Substitutions in a minibinder for a TetR-family protein

Target, a TetR C-terminal domain-containing protein from Dictyobacter kobayashii: MDVLEHLTLEQAHPAAVLAELPGPRDLQTLRVALTMVAREILSVMMQPEYLALLRIIMAETPRFPQIGQLFKAAVPERGLTILATLLQQAREHKIVAEIDLDAVSHALLGGLLTYALLDVFFAGEDASPVALERADAIVEVMMRALAPAAI

Starting design, a 94-residue minibinder: MSEVEELEDRLMEILSKLDPEVAELILKLIDALGRLASHFGDDMEREIEEFARILAELIKEEMEKGGEEMSDEEFEALYELIKELIRALREEAQ

Predicted complex (target, then binder):
């Protein structure tokens, strides 16, 4: 196997690639883009490293307020920025309803986080990986909110 | 000795002056961020720099509570050391 080819495949993150493209121009393309981003976010949120960082930050912020600032720098703000960019591009192309896009971004991220928290973080010995298809289901809910009303 | 082990040893010399519980907290935070960043390649560089600055400030504050003073030059070296360690952990985990 060519080492360069292998590294290229492993280093390609769907969310980063999508952020460089001109943005979705129809609802089906938006669905695909949101799904790719949502699956990547859920995959990150299930990582033991993310959950360990979250646990430390939550436990230590009262004693060391500066630690709370570290949480913002980790993954949540990054995910919100990618989602907001994609949704704003969709709005500029006039393919989504007039809806609070920040609220959609937070609802999407929050739904993904809830799966990671309940099925992995709080599950103890019953912990199991969340199927990435759960991200698809949450995106489907968001697509119904984003779809323009019938004229 | 790996790059991570060398950088950790240098950091431990500084952290040995702190309360052991604070030193352990700092090391856990660095390890968690470095390993998390491995899932993003270079995309978390801004966060790594902010993280390293906040940790260097925390270390400085904790050392000053113990009567140790840290010069601006020492602070910059600590900040750079923490950044290098987080990056080395990212590369090791990739």
């Amino acid at each position: 196997m060519d080492v360069l080819e292998h590294l290229t495949l492993e280093q390609a993150h769907p969310a980063a690639v999508l952020a460089e493209l001109p943005g979705p121009r129809d609802l089906q393309t938006l669905r695909v883009a949101l799904t790719m981003v949502a699956r990547e976010i859920l995959s990150v949120m299930m990582q033991p490293e993310y959950l360990a960082l979250l646990r430390i930050i939550m436990a230590e912020t009262p004693r060391f307020p500066q630690i709370g600032q570290l949480f913002k720098a980790a993954v949540p703000e990054r995910g919100l920025t990618i989602l907001a960019t994609l949704l704003q591009q969709a709005r500029e192309h006039k393919i989504v309803a007039e809806i609070d896009l920040d609220a959609v971004s937070h609802a999407l991220l929050g739904g993904l986080l809830t799966y990671a928290l309940l099925d992995v973080f709080f599950a103890g010995e019953d912990a199991s990986p969340v199927a990435l298809e759960r991200a698809d289901a949450i995106v489907e809910v968001m697509m119904r909110a984003l779809a323009p009303a019938a004229i | 000795m790996s790059e991570v082990e060398e950088l950790e040893d240098r950091l431990m010399e500084i952290l040995s002056k702190l309360d052991p519980e604070v030193a352990e907290l700092i090391l856990k935070l660095i390890d968690a961020l470095g390993r998390l960043a491995s899932h993003f390649g270079d995309d978390m560089e801004r966060e790594i720099e902010e993280f390293a600055r906040i940790l260097a400030e925390l270390i400085k504050e904790e050392m000053e509570k113990g009567g140790e003073e840290m010069s601006d030059e020492e602070f910059e070296a600590l900040y750079e050391l923490i950044k290098e360690l987080i990056r080395a952990l990212r590369e090791e985990a990739q």

The site is a largely helical surface where the target's nonpolar Leu53, Ile56, Phe64 and Leu70 lie among polar residues such as Gln47, Glu49, Arg63 and Gln66. The binder meets it mainly with helices 2 and 3. All structures and outcomes here are computational predictions, untested by experiment. Each trial modifies the parent, meaning the best design so far, and is compared with it. Substitutions always refer to the binder.

Trial 1. L25Q+K28R+H39Y. Leu25 rests against target Glu60 and Phe64, Lys28 grazes target Ile56, and His39 hydrogen-bonds to target Gln47. The modelled interaction gets much weaker. Tyr39 adds a hydrogen bond to target Glu49 and Arg28 changes little, but Gln25 loses Phe64. A polar amide probably suits that aromatic ring poorly.

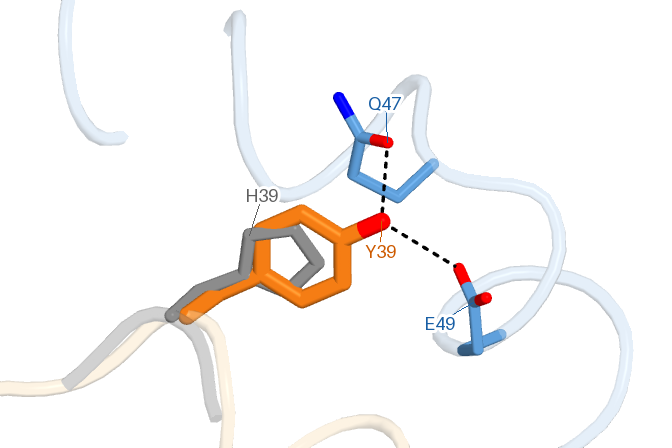
H39Y beside target Gln47 and Glu49, with the old side chain gray, the new one orange and target residues blue. Throughout, dashed lines are the polar contacts of just the one model drawn; only those that persist from model to model count as bonds in the text.

Trial 2. A32V. Ala32, in helix 2, touches target Leu53. The variant comes out ahead in the prediction and becomes the parent. Val32 keeps that contact, while binder Leu33 also reaches Leu53 and binder Leu58 gains target Ile67. The larger nonpolar side chain probably fills space that alanine leaves open.

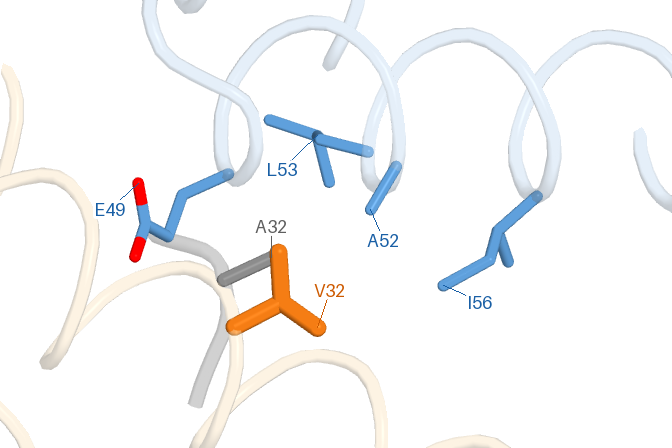
A32V with target Glu49, Ala52, Leu53 and Ile56.

Trial 3. L25E+E61A+E62P. Leu25 contacts target Glu60, Phe64 and Ile67, Glu61 hydrogen-bonds to target Gln66, and Glu62 touches Phe64. The combination is predicted to be very damaging. No reliable binding arrangement emerges. Possible causes are an acid facing Glu60, the removed hydrogen bond, and proline disturbing helix 3.

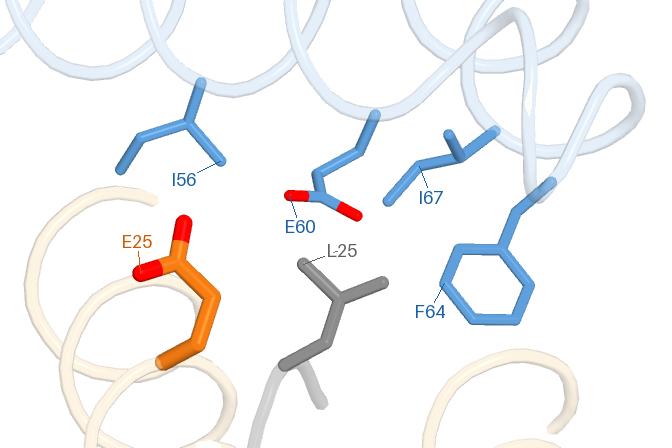
L25E with target Ile56, Glu60, Phe64 and Ile67.

Trial 4. L25Q+R46D+E62F. Leu25 and Glu62 both touch target Phe64, while Arg46 has no consistent partner. This design is expected to be a much weaker binder. Its placement on the target is uncertain. Gln25, shared with trial 1, is a plausible cause, though it is never tested alone.

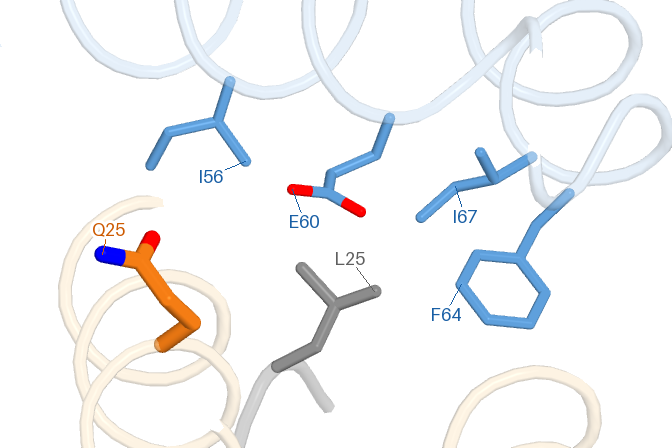
L25Q with target Ile56, Glu60, Phe64 and Ile67.

Trial 5. V32P. Val32 sits against target Leu53. Proline is predicted to be tolerated, with no clear gain, and the parent stays. Pro32 touches target Glu49 and Leu53, so its nonpolar ring may fill the space well enough to offset any strain on the helix.

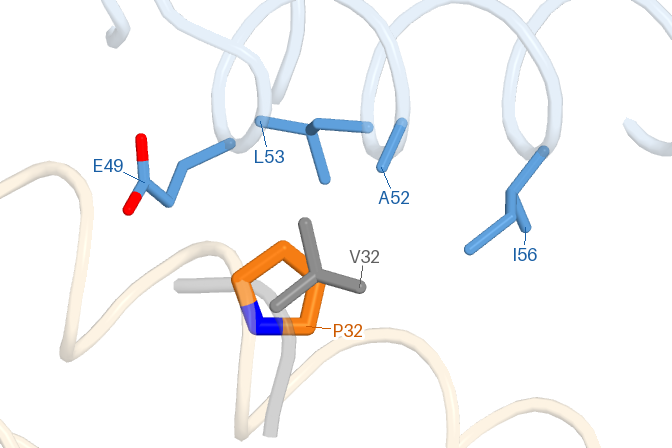
V32P with target Glu49, Ala52, Leu53 and Ile56.

Trial 6. E47D+I54V+L58H. Glu47 forms a salt bridge with target Arg78, Ile54 contacts target Gln69 and Leu70, and Leu58 meets target Phe64 and Ile67. The variant comes out behind in the prediction. Asp47 keeps the bridge, but the binder shifts: His58 loses Ile67, binder Val22 and Leu25 leave Phe64, and binder Glu21 parts from target Arg63. The smaller valine and more polar histidine may support this end of the interface less well.

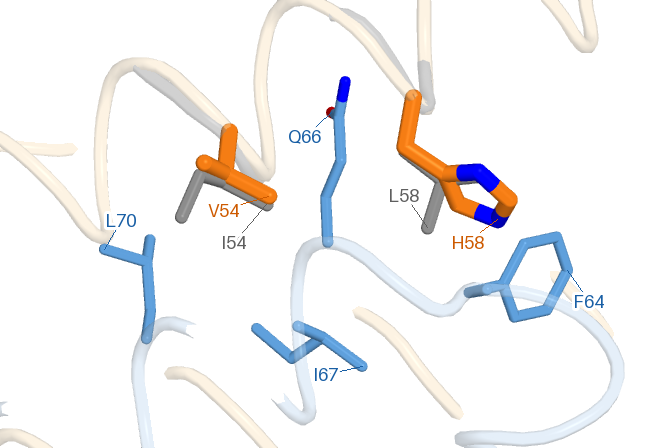
I54V+L58H with target Phe64, Gln66, Ile67 and Leu70, the old binder superimposed on the new pose.

Trial 7. L29N+E50V+F51L. Leu29 lies against target Ile56, Ile67 and Leu70. Glu50 touches target Ala73 near the like-charged Glu77, and Phe51 covers target Leu70, Ala73 and Ala74. The design is predicted to bind far more weakly. It has no well-defined pose, perhaps because asparagine brings a polar group into a hydrophobic cluster.

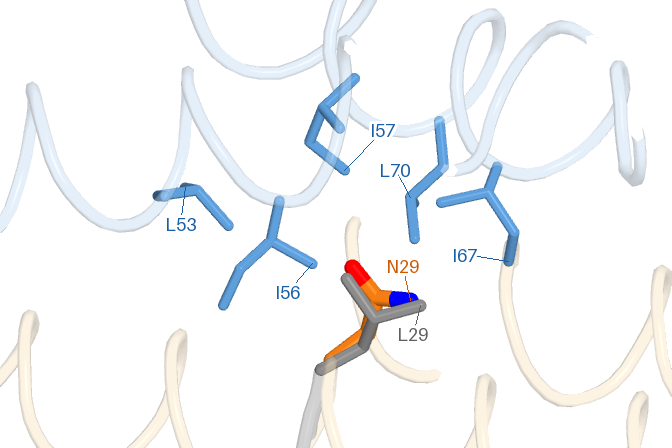
L29N with target Leu53, Ile56, Ile57, Ile67 and Leu70.

Trial 8. F51L+L55E+E61D. Phe51 spans target Leu70, Ala73 and Ala74, Leu55 brushes Leu70, and Glu61 bonds to target Gln66. The modelled interaction weakens sharply. Leu51 retains only Ala74, Glu55 sets a charge against Leu70, and the shorter Asp61 loses Gln66. Each could contribute.

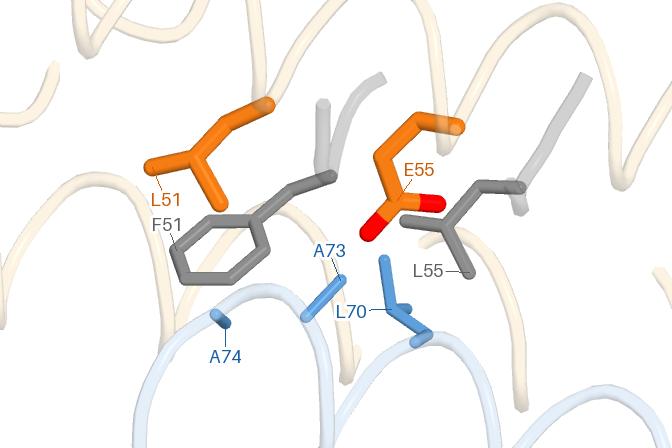
F51L+L55E with target Leu70, Ala73 and Ala74.

Trial 9. L29M+R35L+F51Y. Leu29 and Phe51 share target Leu70, and Arg35 leans on target Glu49. A weaker binder is expected. Met29 and Tyr51 both lose Leu70, and Leu35 still touches Glu49 but offers it no opposite charge. Poorer coverage of Leu70 is a likely factor.

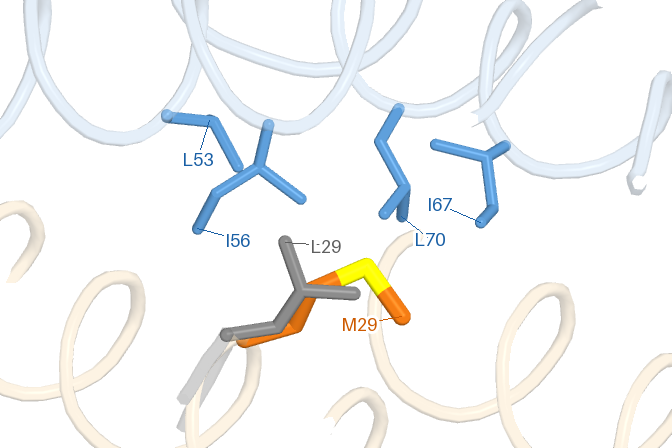
L29M with target Leu53, Ile56, Ile67 and Leu70.

Trial 10. E57R. Glu57 makes no lasting contact with the target. The charge reversal comes out level in the prediction, and the parent stays. Arg57 only skims target Gln69, which suggests a peripheral position.

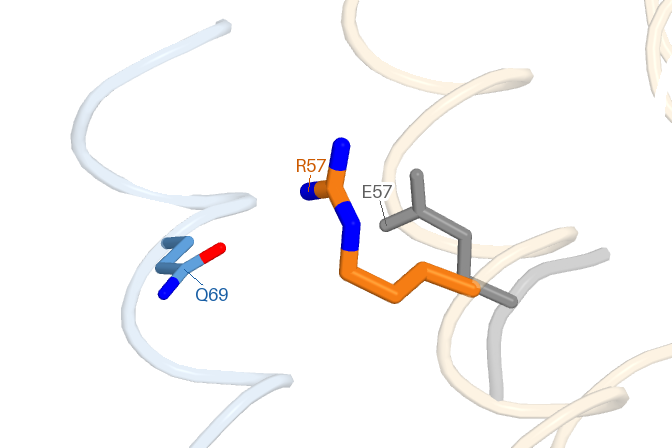
E57R with target Gln69.

Trial 11. E21D+F51Q+L58F. Glu21 pairs with target Arg63, Phe51 covers target Leu70, Ala73 and Ala74, and Leu58 contacts target Phe64 and Ile67. This design is predicted to bind more tightly and becomes the parent. Asp21 keeps the salt bridge, Gln51 keeps Leu70, and Phe58 adds target Gln66. Binder Asp42 also gains a salt bridge with target Arg78. The broader ring at 58 may help, but the credit belongs to the set.

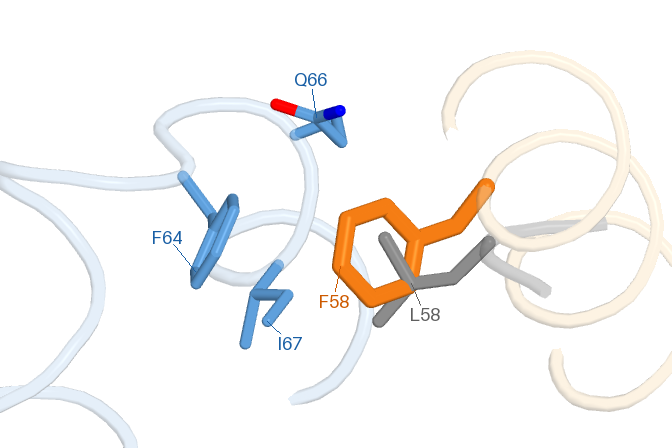
L58F with target Phe64, Gln66 and Ile67.

Trial 12. L7Y+E47I+E92D. Only Glu47 engages the target, through its salt bridge with Arg78. The set is predicted to be tolerated but is not carried forward. Ile47 still touches Arg78, while Tyr7 and Asp92 stay off the interface, so that charge pair appears dispensable.

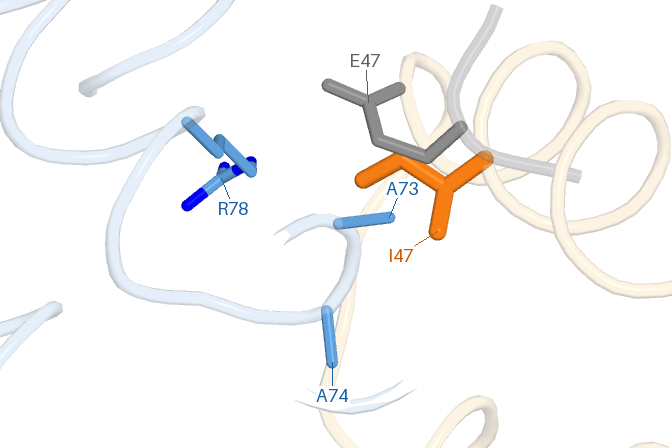
E47I with target Ala73, Ala74 and Arg78.

Trial 13. S2G+E50K+Q94M. Glu50 lightly touches target Ala73, while Ser2 and Gln94 lack target partners. The modelled interaction is essentially unchanged, so the parent stays. Lys50 forms a salt bridge with target Glu77, and binder Asp43 replaces Asp42 at target Arg78. Such charge pairs may gain little over being solvated by water.

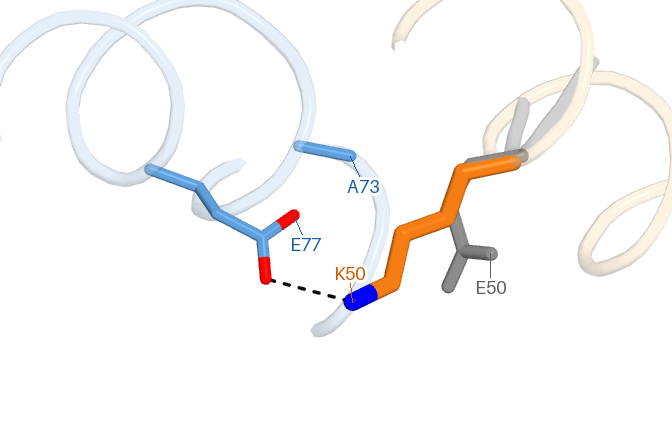
E50K with target Ala73 and Glu77.

Trial 14. A37E+E47D+F58L. Ala37 has no regular contact, Glu47 pairs with target Arg78, and Phe58 meets target Phe64, Gln66 and Ile67. Similar binding is expected, and the parent is retained. Glu37 makes a backbone hydrogen bond with target Gln47, and Asp47 keeps the bridge. Leu58 gives up only Gln66, suggesting that leucine can also serve here.

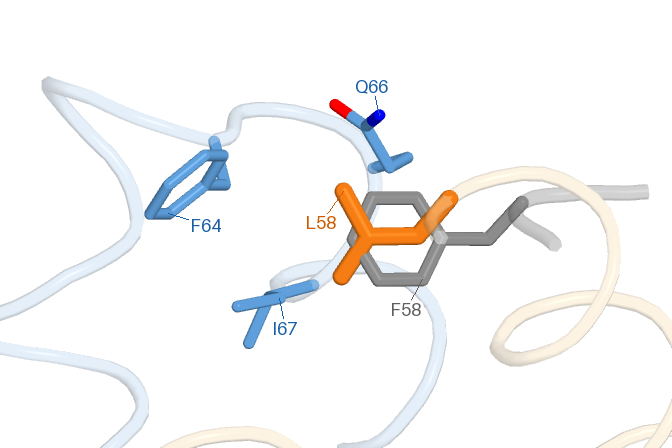
F58L with target Phe64, Gln66 and Ile67.

Trial 15. L36Q+F58Y+E61K. Leu36 rests on target Glu49 and Tyr50, Phe58 adjoins target Phe64, Gln66 and Ile67, and Glu61 bonds to Gln66. The variant falls far behind in the prediction. The binder docks differently, with Gln36 bonding to target Glu60, and Tyr58 and Lys61 moving over to Glu49. Added polarity at two nonpolar contacts, along with the charge reversal, may disfavor the original arrangement.

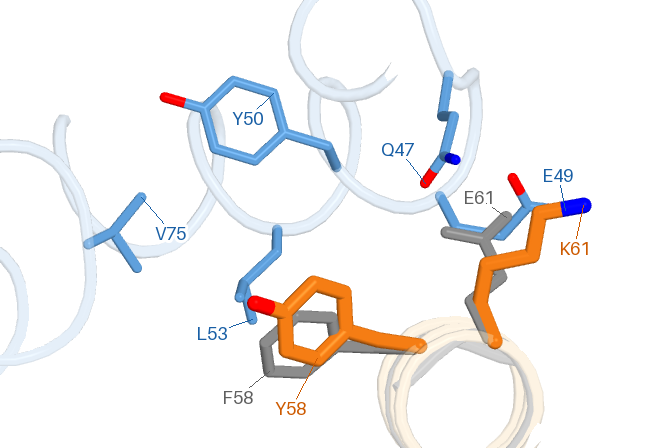
F58Y+E61K with target Gln47, Glu49, Tyr50, Leu53 and Val75, the old binder superimposed on the new pose.

Trial 16. M1S+V32I+E62Q. Met1 is off the interface, Val32 now contacts target Glu49, Ala52 and Leu53, and Glu62 touches target Phe64. The set is predicted to be advantageous and becomes the parent. Ile32 and Gln62 keep the same partners, while binder Leu33 gains target Ala74, and binder Phe40 and Asp42 reach target Pro76. Fuller packing at 32 would fit trial 2, but removing a charge beside Phe64 could also help.

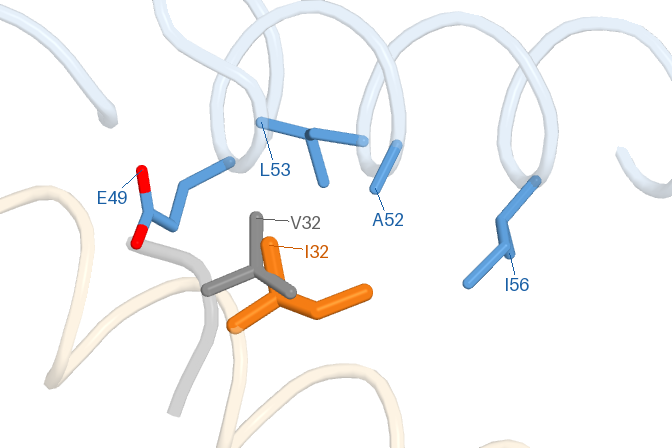
V32I with target Glu49, Ala52, Leu53 and Ile56.

Trial 17. L25M+E47K+F58E. Leu25 and Phe58 share target Phe64 and Ile67, while Glu47 touches target Pro76 and bonds to the backbone of the like-charged Glu77. Much weaker binding is predicted. Met25 preserves its contacts, and Lys47 gains a salt bridge with Glu77 and hydrogen bonds to the nearby target backbone. However, binder Arg35 and His39 lose their bonds to target Glu49, and Glu58 places a charge against Phe64 and Ile67, probably at a high cost.

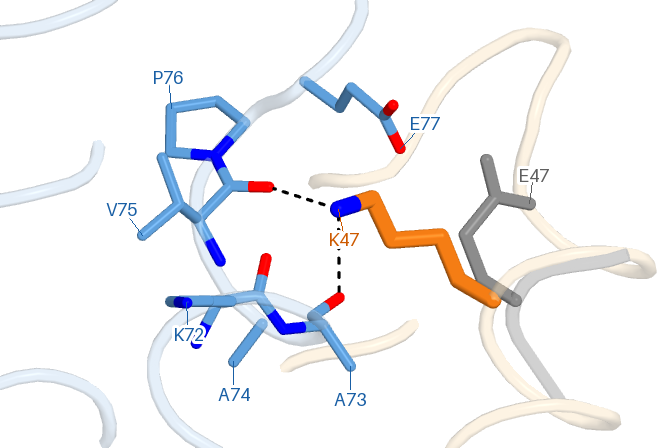
E47K with target Lys72, Ala73, Ala74, Val75, Pro76 and Glu77.

The best design is that of trial 16, carrying M1S+E21D+A32I+F51Q+L58F+E62Q relative to the start. It comes out far ahead of the starting design in the prediction, with a confidently modelled interface.

Final sequence: SSEVEELEDRLMEILSKLDPDVAELILKLIDILGRLASHFGDDMEREIEEQARILAEFIKEQMEKGGEEMSDEEFEALYELIKELIRALREEAQ

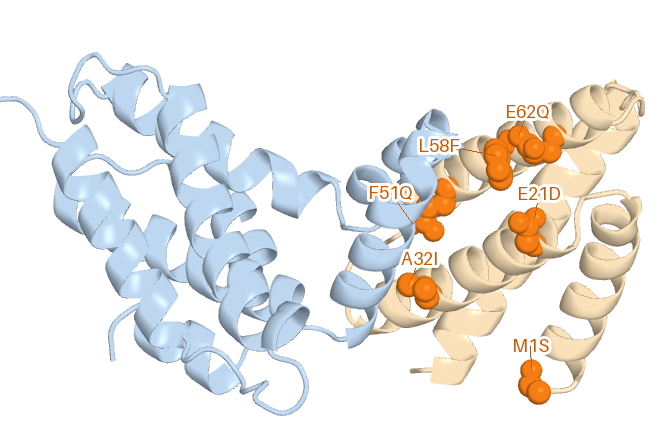
The final complex, with the target pale blue, the binder pale orange and side chains that differ from the start as orange spheres.

The predictions favor nonpolar coverage of target Leu53, Ile56, Phe64, Ile67 and Leu70. On the binder, this means leucine at 25 and 29, valine or isoleucine at 32, and phenylalanine or leucine at 58, supported by Leu33, Leu36, Ile54 and Leu55. Position 51 can be glutamine, which stays in contact with Leu70. Only A32V shows a gain in isolation, so the other preferences are inferred from combinations.

Around this core, the favored design keeps an acid at 21 for target Arg63, Arg35 and His39 for target Glu49, and Glu61 for target Gln66. Binder positions 47, 50 and 57 accept some changes of charge, without a predicted gain. The predictions argue against polar or charged side chains at 25, 29, 36, 55 and 58, and against giving up nonpolar packing for extra bonds at the rim.